# Design review: an antibody Fv against a PIN domain-containing protein

The target is a PIN domain-containing protein from Cyanobacteriota.

Target sequence: MKLLLDTHIWLWYLLGDQRLSSQITTAIADPNTELWLSPISIWETLILAEKRRISLHPDPITWVNLALKTLKTHEAVMNYAIAILNRHISLPHQDPSDRFIVATAIYYGLTLATVDANITSNSAIQTVS

Starting heavy chain (HC) and light chain (LC), each numbered sequentially: VH: QVQLQESGPGLVKPSETLSLTCTVSGFDISRYTIHWVRQAPGKGLEWLGVIDYDGDPYYNTPFTSRLTISVDTSKNQFSLKLSSVTAADTAVYYCARESGLVLDHWGQGTLVTVSS VL: EIVLTQSPDFQSVTPKEKVTITCRASQSVGINLHWYQQKPDQSPKLLIKHASTLQSGIPSRFSGSGSGTDFTLTINSLEAEDAATYYCQQSFAFTLTFGQGTKLEIK

Backbone model:
């Protein structure tokens, strides 16, 4: 399975957050799962830390670099096609970053790990929750 | 089949450098990290450090001045060097693969004795 | 540094009994706590990952529970082959740490 992690799923897994379902935890921990991560999730993580919504030690930049070394993922590189696709996705009022992550999953043919009901209810998007 | 195999000299003299190799097979080394863990006779497990395919290591704090972990991707080999060894460095040395934050496969281990 | 303290250090056990081993973390690790079994003269083997998820190929008599700072490994109906040392290990910090170990012996 080729699995794109949304930002919260990625953070919850690394921080051991109990909100993460056993289904997603098992999928990420399965060595046969090919994990993908968008650069948008790195940007979101740094913004959350700047706004003090999360605390990352010893500092957010160091934490992100260690996290990327530790949990190996394929970088879902941004491009013009993903930016255009973002505008065509039928989602109820969503953050630009969430829309980019969904567009990324569609563009690369990935299954998206997410708990957002607006995304999981959309039949055009393959999801795991 | 995932395999990790440690190798190196069984005996090292005090003050010299301990050198070990971990040869891996059965998985894409670009998707995983390799950890080094040691166990002194009759003692618990001690984490030494980790390295990825890109060759960027991260060490346990007490070892930062003496430990070098490296990778030769052309040979599927990871290496550990520990300088200035003493009897306290006598241990079984393991390499282990990390997948999803857990050490899911371990080598058989190799005993290194530091003695004159 | 996250210190993991196991209890007990040693336990002599009878086959078919239920055995409970605890691990306490010096700070919250969420569910990023894992259990390993090490038999004499063998390398460690992963038993339980993420506090409660059984590793593939491990007998169902093994189970794990807990989150945050307090964790438990349970062996339901101990078998003679379960005589080993058990270690907890946290992966919340990037510097990994292990508990001191719990040795189980058969009476």
């Amino acid at each position: 399975m080729k699995l794109l992690l949304d930002t919260h799923i990625w953070l919850w897994y690394l921080l051991g957050d109990q909100r993460l379902s056993s289904q997603i935890t098992t999928a990420i921990a399965d060595p046969n799962t090919e994990l993908w991560l968008s650069p948008i999730s790195i940007w979101e993580t740094l913004i959350l830390a700047e706004k003090r919504r999360i605390s990352l030690h010893p500092d957010p930049i160091t934490w992100v670099n260690l996290a990327l070394k530790t949990l190996k993922t394929h970088e879902a590189v941004m491009n013009y096609a993903i930016a255009i696709l973002n505008r065509h996705i039928s989602l109820p009022h969503q953050d630009p970053s969430d829309r980019f992550i969904v567009a990324t999953a569609i563009y690369y043919g990935l299954t998206l790990a997410t708990v957002d009901a607006n995304i999981t209810s959309n039949s055009a998007i393959q999801t795991v929750s | 089949q995932v395999q990790l195999q440690e190798s190196g000299p069984g005996l090292v003299k005090p003050s010299e450098t301990l050198s070990l190799t971990c040869t891996v097979s059965g998985f894409d080394i670009s998707r995983y990290t390799i950890h080094w863990v040691r166990q002194a006779p009759g003692k618990g497990l001690e984490w030494l450090g980790v390295i990825d395919y890109d060759g960027d290591p991260y060490y346990n704090t007490p070892f930062t001045s003496r430990l070098t972990i490296s990778v030769d991707t052309s040979k599927n080999q990871f290496s550990l060097k520990l300088s200035s060894v003493t009897a306290a460095d006598t241990a079984v040395y393991y390499c282990a693969r990390e997948s999803g934050l857990v050490l899911d496969h371990w080598g058989q281990g190799t005993l290194v004795t530091v003695s004159s | 540094e996250i210190v993991l303290t196991q209890s007990p250090d040693f336990q002599s056990v009878t086959p078919k009994e239920k055995v409970t081993i605890t691990c306490r973390a010096s700070q919250s690790v969420g569910i990023n706590l894992h259990w390993y079994q090490q038999k004499p003269d063998q390398s460690p083997k992963l038993l339980i990952k993420h506090a409660s998820t059984l590793q593939s190929g491990i007998p169902s008599r093994f189970s794990g529970s807990g989150s945050g700072t307090d964790f438990t490994l349970t062996i339901n109906s101990l078998e003679a082959e379960d005589a080993a040392t058990y270690y907890c290990q946290q992966s919340f910090a990037f510097t990994l740490t292990f508990g001191q170990g719990t040795k189980l012996e058969i009476k």

All structures here are modelled, and the effects on binding are estimates that no experiment has tested.

## The contacts around target L66

For the HC Y58M + HC R97G + LC F94Y variant, the predicted strength of binding shrinks. In the starting design, HC Y58 rests against target L66, HC R97 grazes target P31, and LC F94 covers target W63, L66, A67 and T70. The variant has no reliable pose, so disruption of this largely hydrophobic patch is only a possible cause. The starting design is kept.

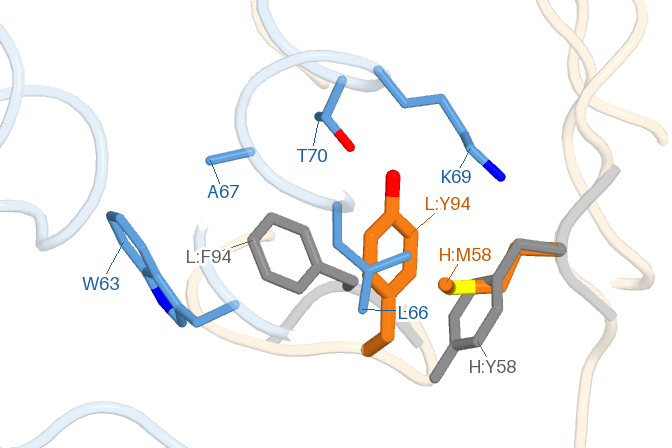
LC F94Y + HC Y58M overlaid on the earlier pose near target W63, L66 and T70, with old side chains gray, new ones orange and target residues blue. Each close-up shows one of several predicted models, with close polar atoms joined by dashes; the text follows the consensus of the predictions, so the two can differ.

## CDR-H3 beside target Y13 and P31

For the HC S99N variant, the computed binding affinity declines. The serine makes only marginal contact with target A29 and P31. The asparagine version cannot be placed with confidence, so contacts do not explain the decline, and the mutation is dropped.

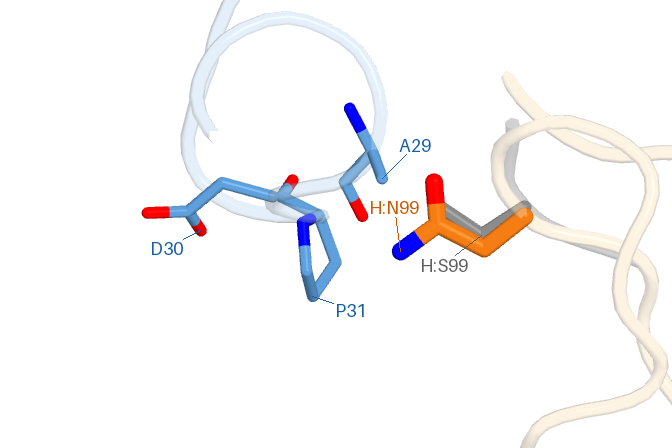
HC S99N overlaid on the earlier pose, beside target A29, D30 and P31.

In the model, HC G100K appears to boost binding greatly. Glycine offers only a backbone hydrogen bond to target Y13. Lysine keeps that bond, lies against target Y13, A29, L35 and L71, and hydrogen-bonds to the backbone of target I28, D30 and T33. Its hydrocarbon stem probably suits the nonpolar side chains while its amine reaches carbonyls where a helix gives way to a loop. This seems to outweigh the loss of the HC Y32 bond to target P31 and of HC T33 packing against target K72. The variant becomes the best design so far.

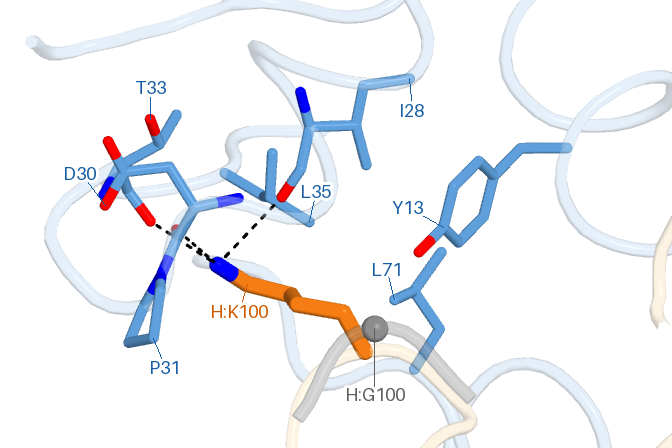
HC G100K among target Y13, I28, D30, T33, L35 and L71.

For HC K100A, the predicted outcome is a loss of affinity. Alanine retains the backbone bond to target Y13 and touches target Y13 and I28, but no longer reaches target L35 or L71. A methyl group also cannot replace the amine's hydrogen bonds, which probably adds to the cost. Lysine stays.

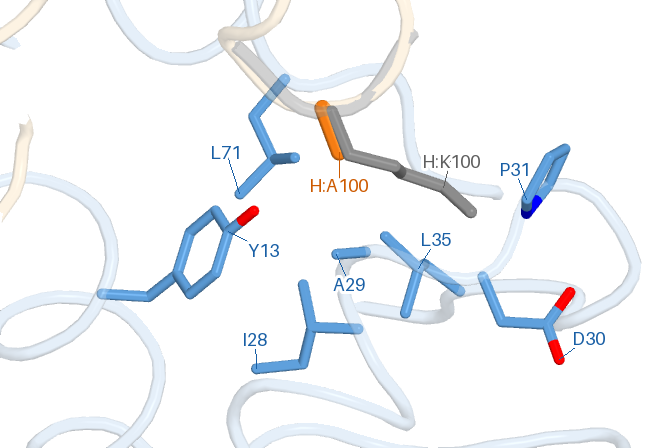
HC K100A with target Y13, I28, L35 and L71.

## CDR-H3 and the LC loops along target Y13 to G16

Expected affinity after HC K100G + LC I31T + LC F92Y is reduced. Glycine gives up all the lysine's side-chain contacts. LC T31 keeps the backbone pairing with target G16 and trades packing for a further hydrogen bond, while LC N32 stops packing there. LC Y92 meets target L15 as phenylalanine does. The earlier variants point to the missing lysine, although this combination does not isolate it. The variant is set aside.

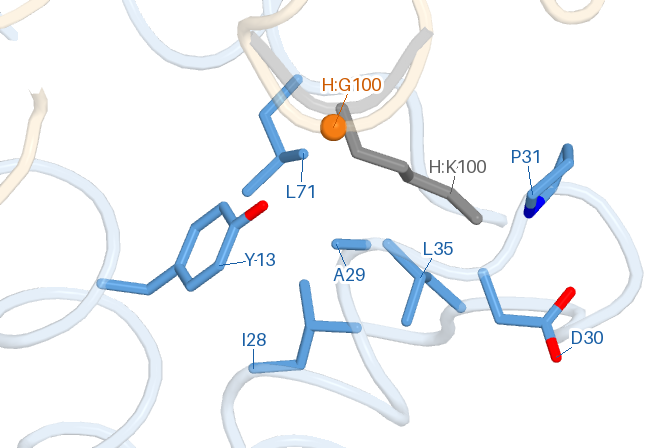
HC K100G with target Y13, A29, L35 and L71.

On its own, LC F92Y raises predicted binding. Either ring sits against target L15, and the only other difference is that LC K49 loses contact with target A29, so the contacts do not account for the gain. LC Y92 joins HC K100 in the best design so far.

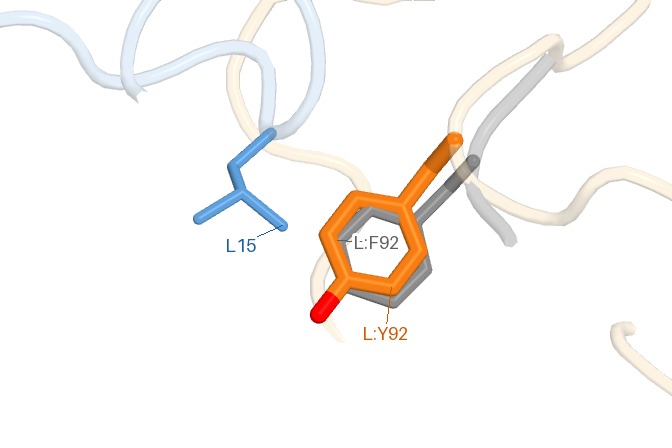
LC F92Y beside target L15.

## The HC loops near target K72 and P31

For the HC T33N + HC D54S + LC A93S variant, the modelled strength of binding grows. HC T33 only skims target K69, T70 and K72, whereas asparagine hydrogen-bonds to the backbone of target T70. Neither HC 54 nor LC 93 has a lasting target contact before or after.

Nearby, HC S30 gains a backbone bond to target K72, and HC Y53 bonds to the backbone of target L68 and leans on target K69. Lost are HC R31 packing with target H74, the HC D52 salt bridge to target K72, and the HC D56 backbone bond to target K69. The new amide may favor this rearrangement, but no mutation can be credited alone. All three are carried forward.

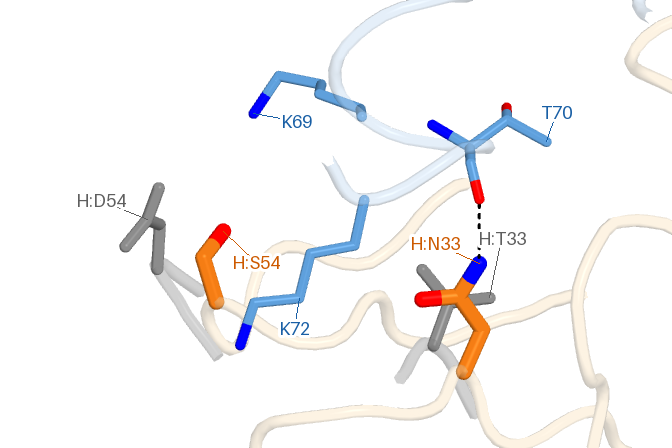
HC T33N + HC D54S with target K69, T70 and K72.

For the HC S99L variant, the predicted binding affinity holds steady. Leucine settles against target P31, which serine only brushes, but the added nonpolar contact seems to be worth little. Serine is retained.

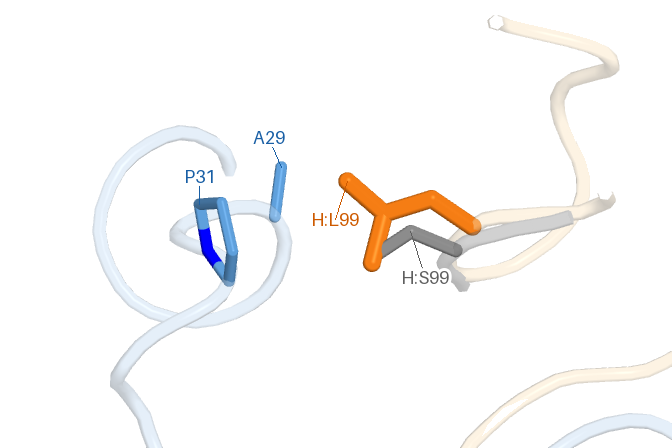
HC S99L beside target A29 and P31.

Modelled on the best design so far, HC S99N appears to be neutral. Asparagine replaces serine's faint contacts with a hydrogen bond to the backbone of target A29 and packing against target P31. The same mutation is unfavorable in the starting design, so its effect apparently depends on the surrounding sequence. It is not adopted.

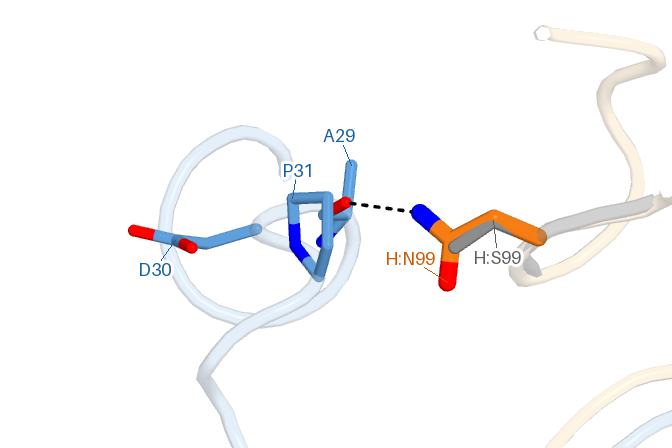
HC S99N beside target A29, D30 and P31.

For HC Y53K, the prediction is essentially no change in affinity. Tyrosine bonds to the backbone of target L68 and lies along target K69 and K72, while lysine finds no stable partner. Target K72 loses its bond to HC S30 but gains one to HC N33 and a salt bridge to HC D52, which may compensate. Tyrosine stays.

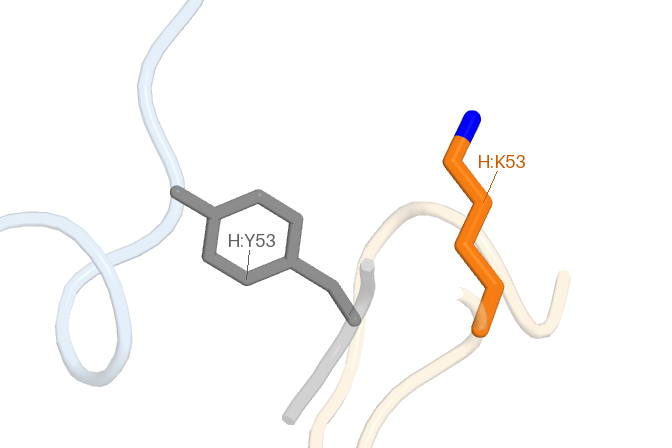
HC Y53K with the old binder overlaid on the new pose and no target residue near enough to draw.

Computed affinity after HC Y53Q is about unchanged. Glutamine exchanges the tyrosine's contacts for a hydrogen bond to target K72. The HC S30 bond is again lost, and the HC D52 salt bridge moves from target K69 to K72. These flexible target lysines seem to accept several arrangements about equally. The best design so far stands.

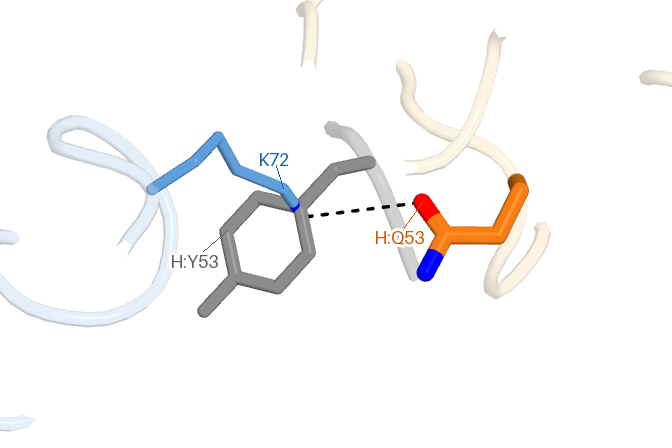
HC Y53Q near target K72, with the old binder overlaid on the new pose.

## CDR-H3 and CDR-L3

Here HC K100F sharply lowers predicted binding. Lysine combines packing with hydrogen bonds to the target backbone, and the phenylalanine variant yields no dependable pose for comparison. A rigid ring without a hydrogen-bond donor plausibly fits poorly in a site that accepts a slender, amine-tipped chain. Lysine is kept.

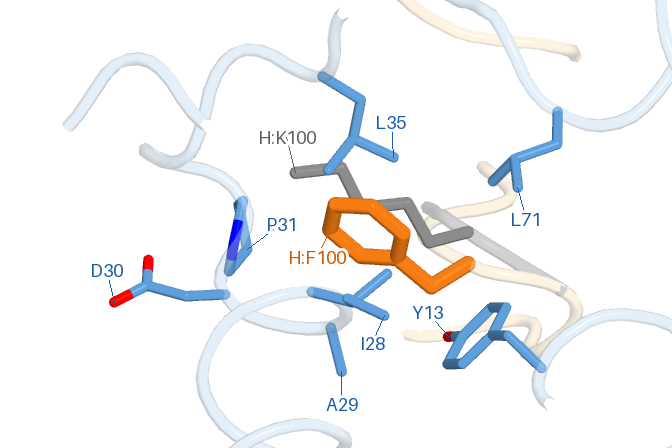
HC K100F overlaid on the earlier pose, among target Y13, I28, D30, L35 and L71.

For the LC F94L variant, the expected strength of binding shrinks greatly. Leucine still meets target L66 and T70 but loses the ring's contacts with target W63 and A67. Hydrophobicity alone seems insufficient, and this helix face probably needs the breadth of an aromatic ring. Phenylalanine remains.

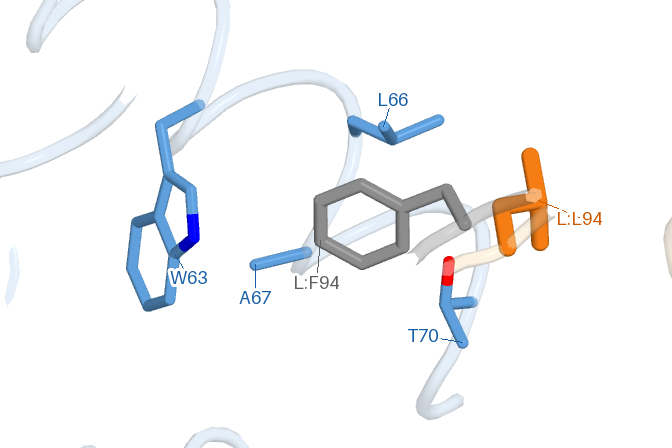
LC F94L with target W63, L66, A67 and T70.

For the HC Y53F + HC E98R + HC L101Q variant, the modelled binding affinity holds steady. HC F53 loses the tyrosine's contacts, and HC 98 only grazes target T70 with either charge. HC Q101 gives up leucine's contact with target L14 but stays against target Y13 and bonds to its backbone. Among other shifts, HC N33 moves its bond from target T70 to K69, and HC K100 adds packing with target I28. Gains and losses may cancel, and none of these mutations is kept.

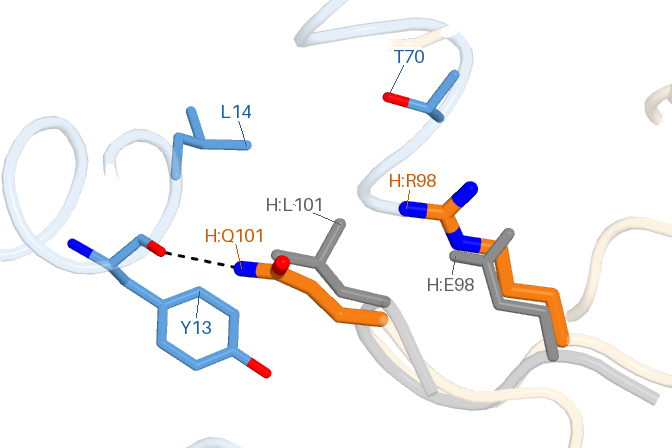
HC L101Q + HC E98R with target Y13, L14 and T70.

By prediction, HC R97L + LC Y92L + LC F94L appears to compromise binding severely. HC L97 loses a slight contact with target P31, LC L92 still touches target L15, and LC L94 again misses target W63 and A67. Elsewhere, HC R31 engages target H74 and the HC D52 salt bridge moves to target K72. LC F94L causes a large drop alone, so it is the likeliest cause. The variant is discarded.

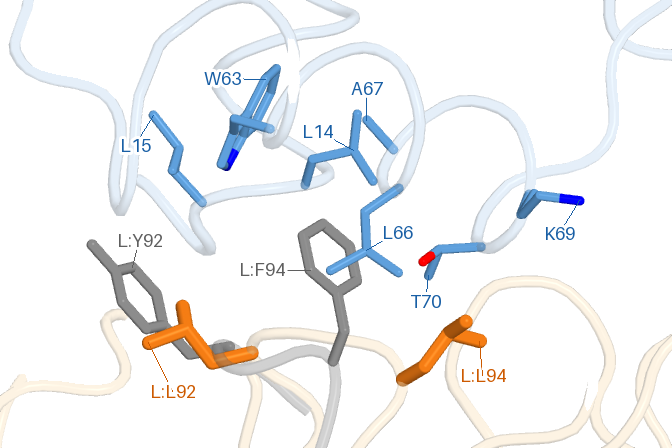
LC F94L + LC Y92L with target L15, W63, L66, A67 and T70.

## The whole interface

The best design overall carries HC T33N + HC D54S + HC G100K + LC F92Y + LC A93S. It is predicted to bind far better than the starting design, with a confidently modelled interface.

Final sequence: VH: QVQLQESGPGLVKPSETLSLTCTVSGFDISRYNIHWVRQAPGKGLEWLGVIDYSGDPYYNTPFTSRLTISVDTSKNQFSLKLSSVTAADTAVYYCARESKLVLDHWGQGTLVTVSS VL: EIVLTQSPDFQSVTPKEKVTITCRASQSVGINLHWYQQKPDQSPKLLIKHASTLQSGIPSRFSGSGSGTDFTLTINSLEAEDAATYYCQQSYSFTLTFGQGTKLEIK

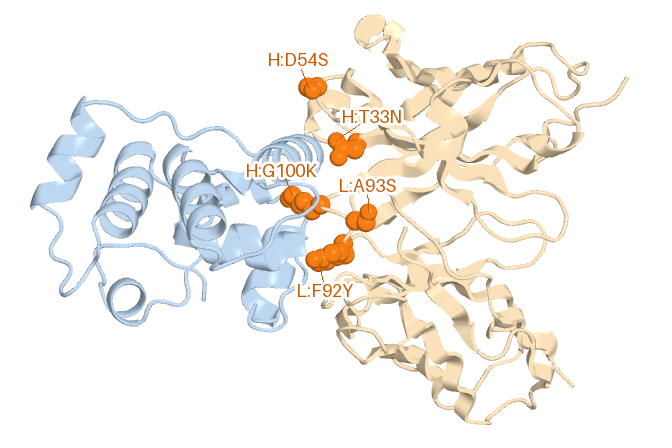
The final complex, with the target pale blue, the binder pale orange and side chains that differ from the start as orange spheres.

The predictions favor two anchors. At HC 100, they favor lysine, which can lie along target Y13, L35 and L71 while donating hydrogen bonds to the backbone around target D30. At LC 94, they favor phenylalanine spread across target W63, L66, A67 and T70.

Around these anchors, tyrosine is preferred to phenylalanine at LC 92, and HC N33 is favored in combination with HC S54 and LC S93. The model also places acidic HC D52 and HC D56 against target K69, and polar LC N32 and LC H50 against target Y13, though no variant tests them. HC 53 and HC 99 tolerate the substitutions tried in the final design, without predicted gain.

The choices to avoid, on these predictions, are glycine, alanine or phenylalanine at HC 100 and leucine at LC 94. Tyrosine at LC 94 remains uncertain, since it appears only within an unfavorable combination.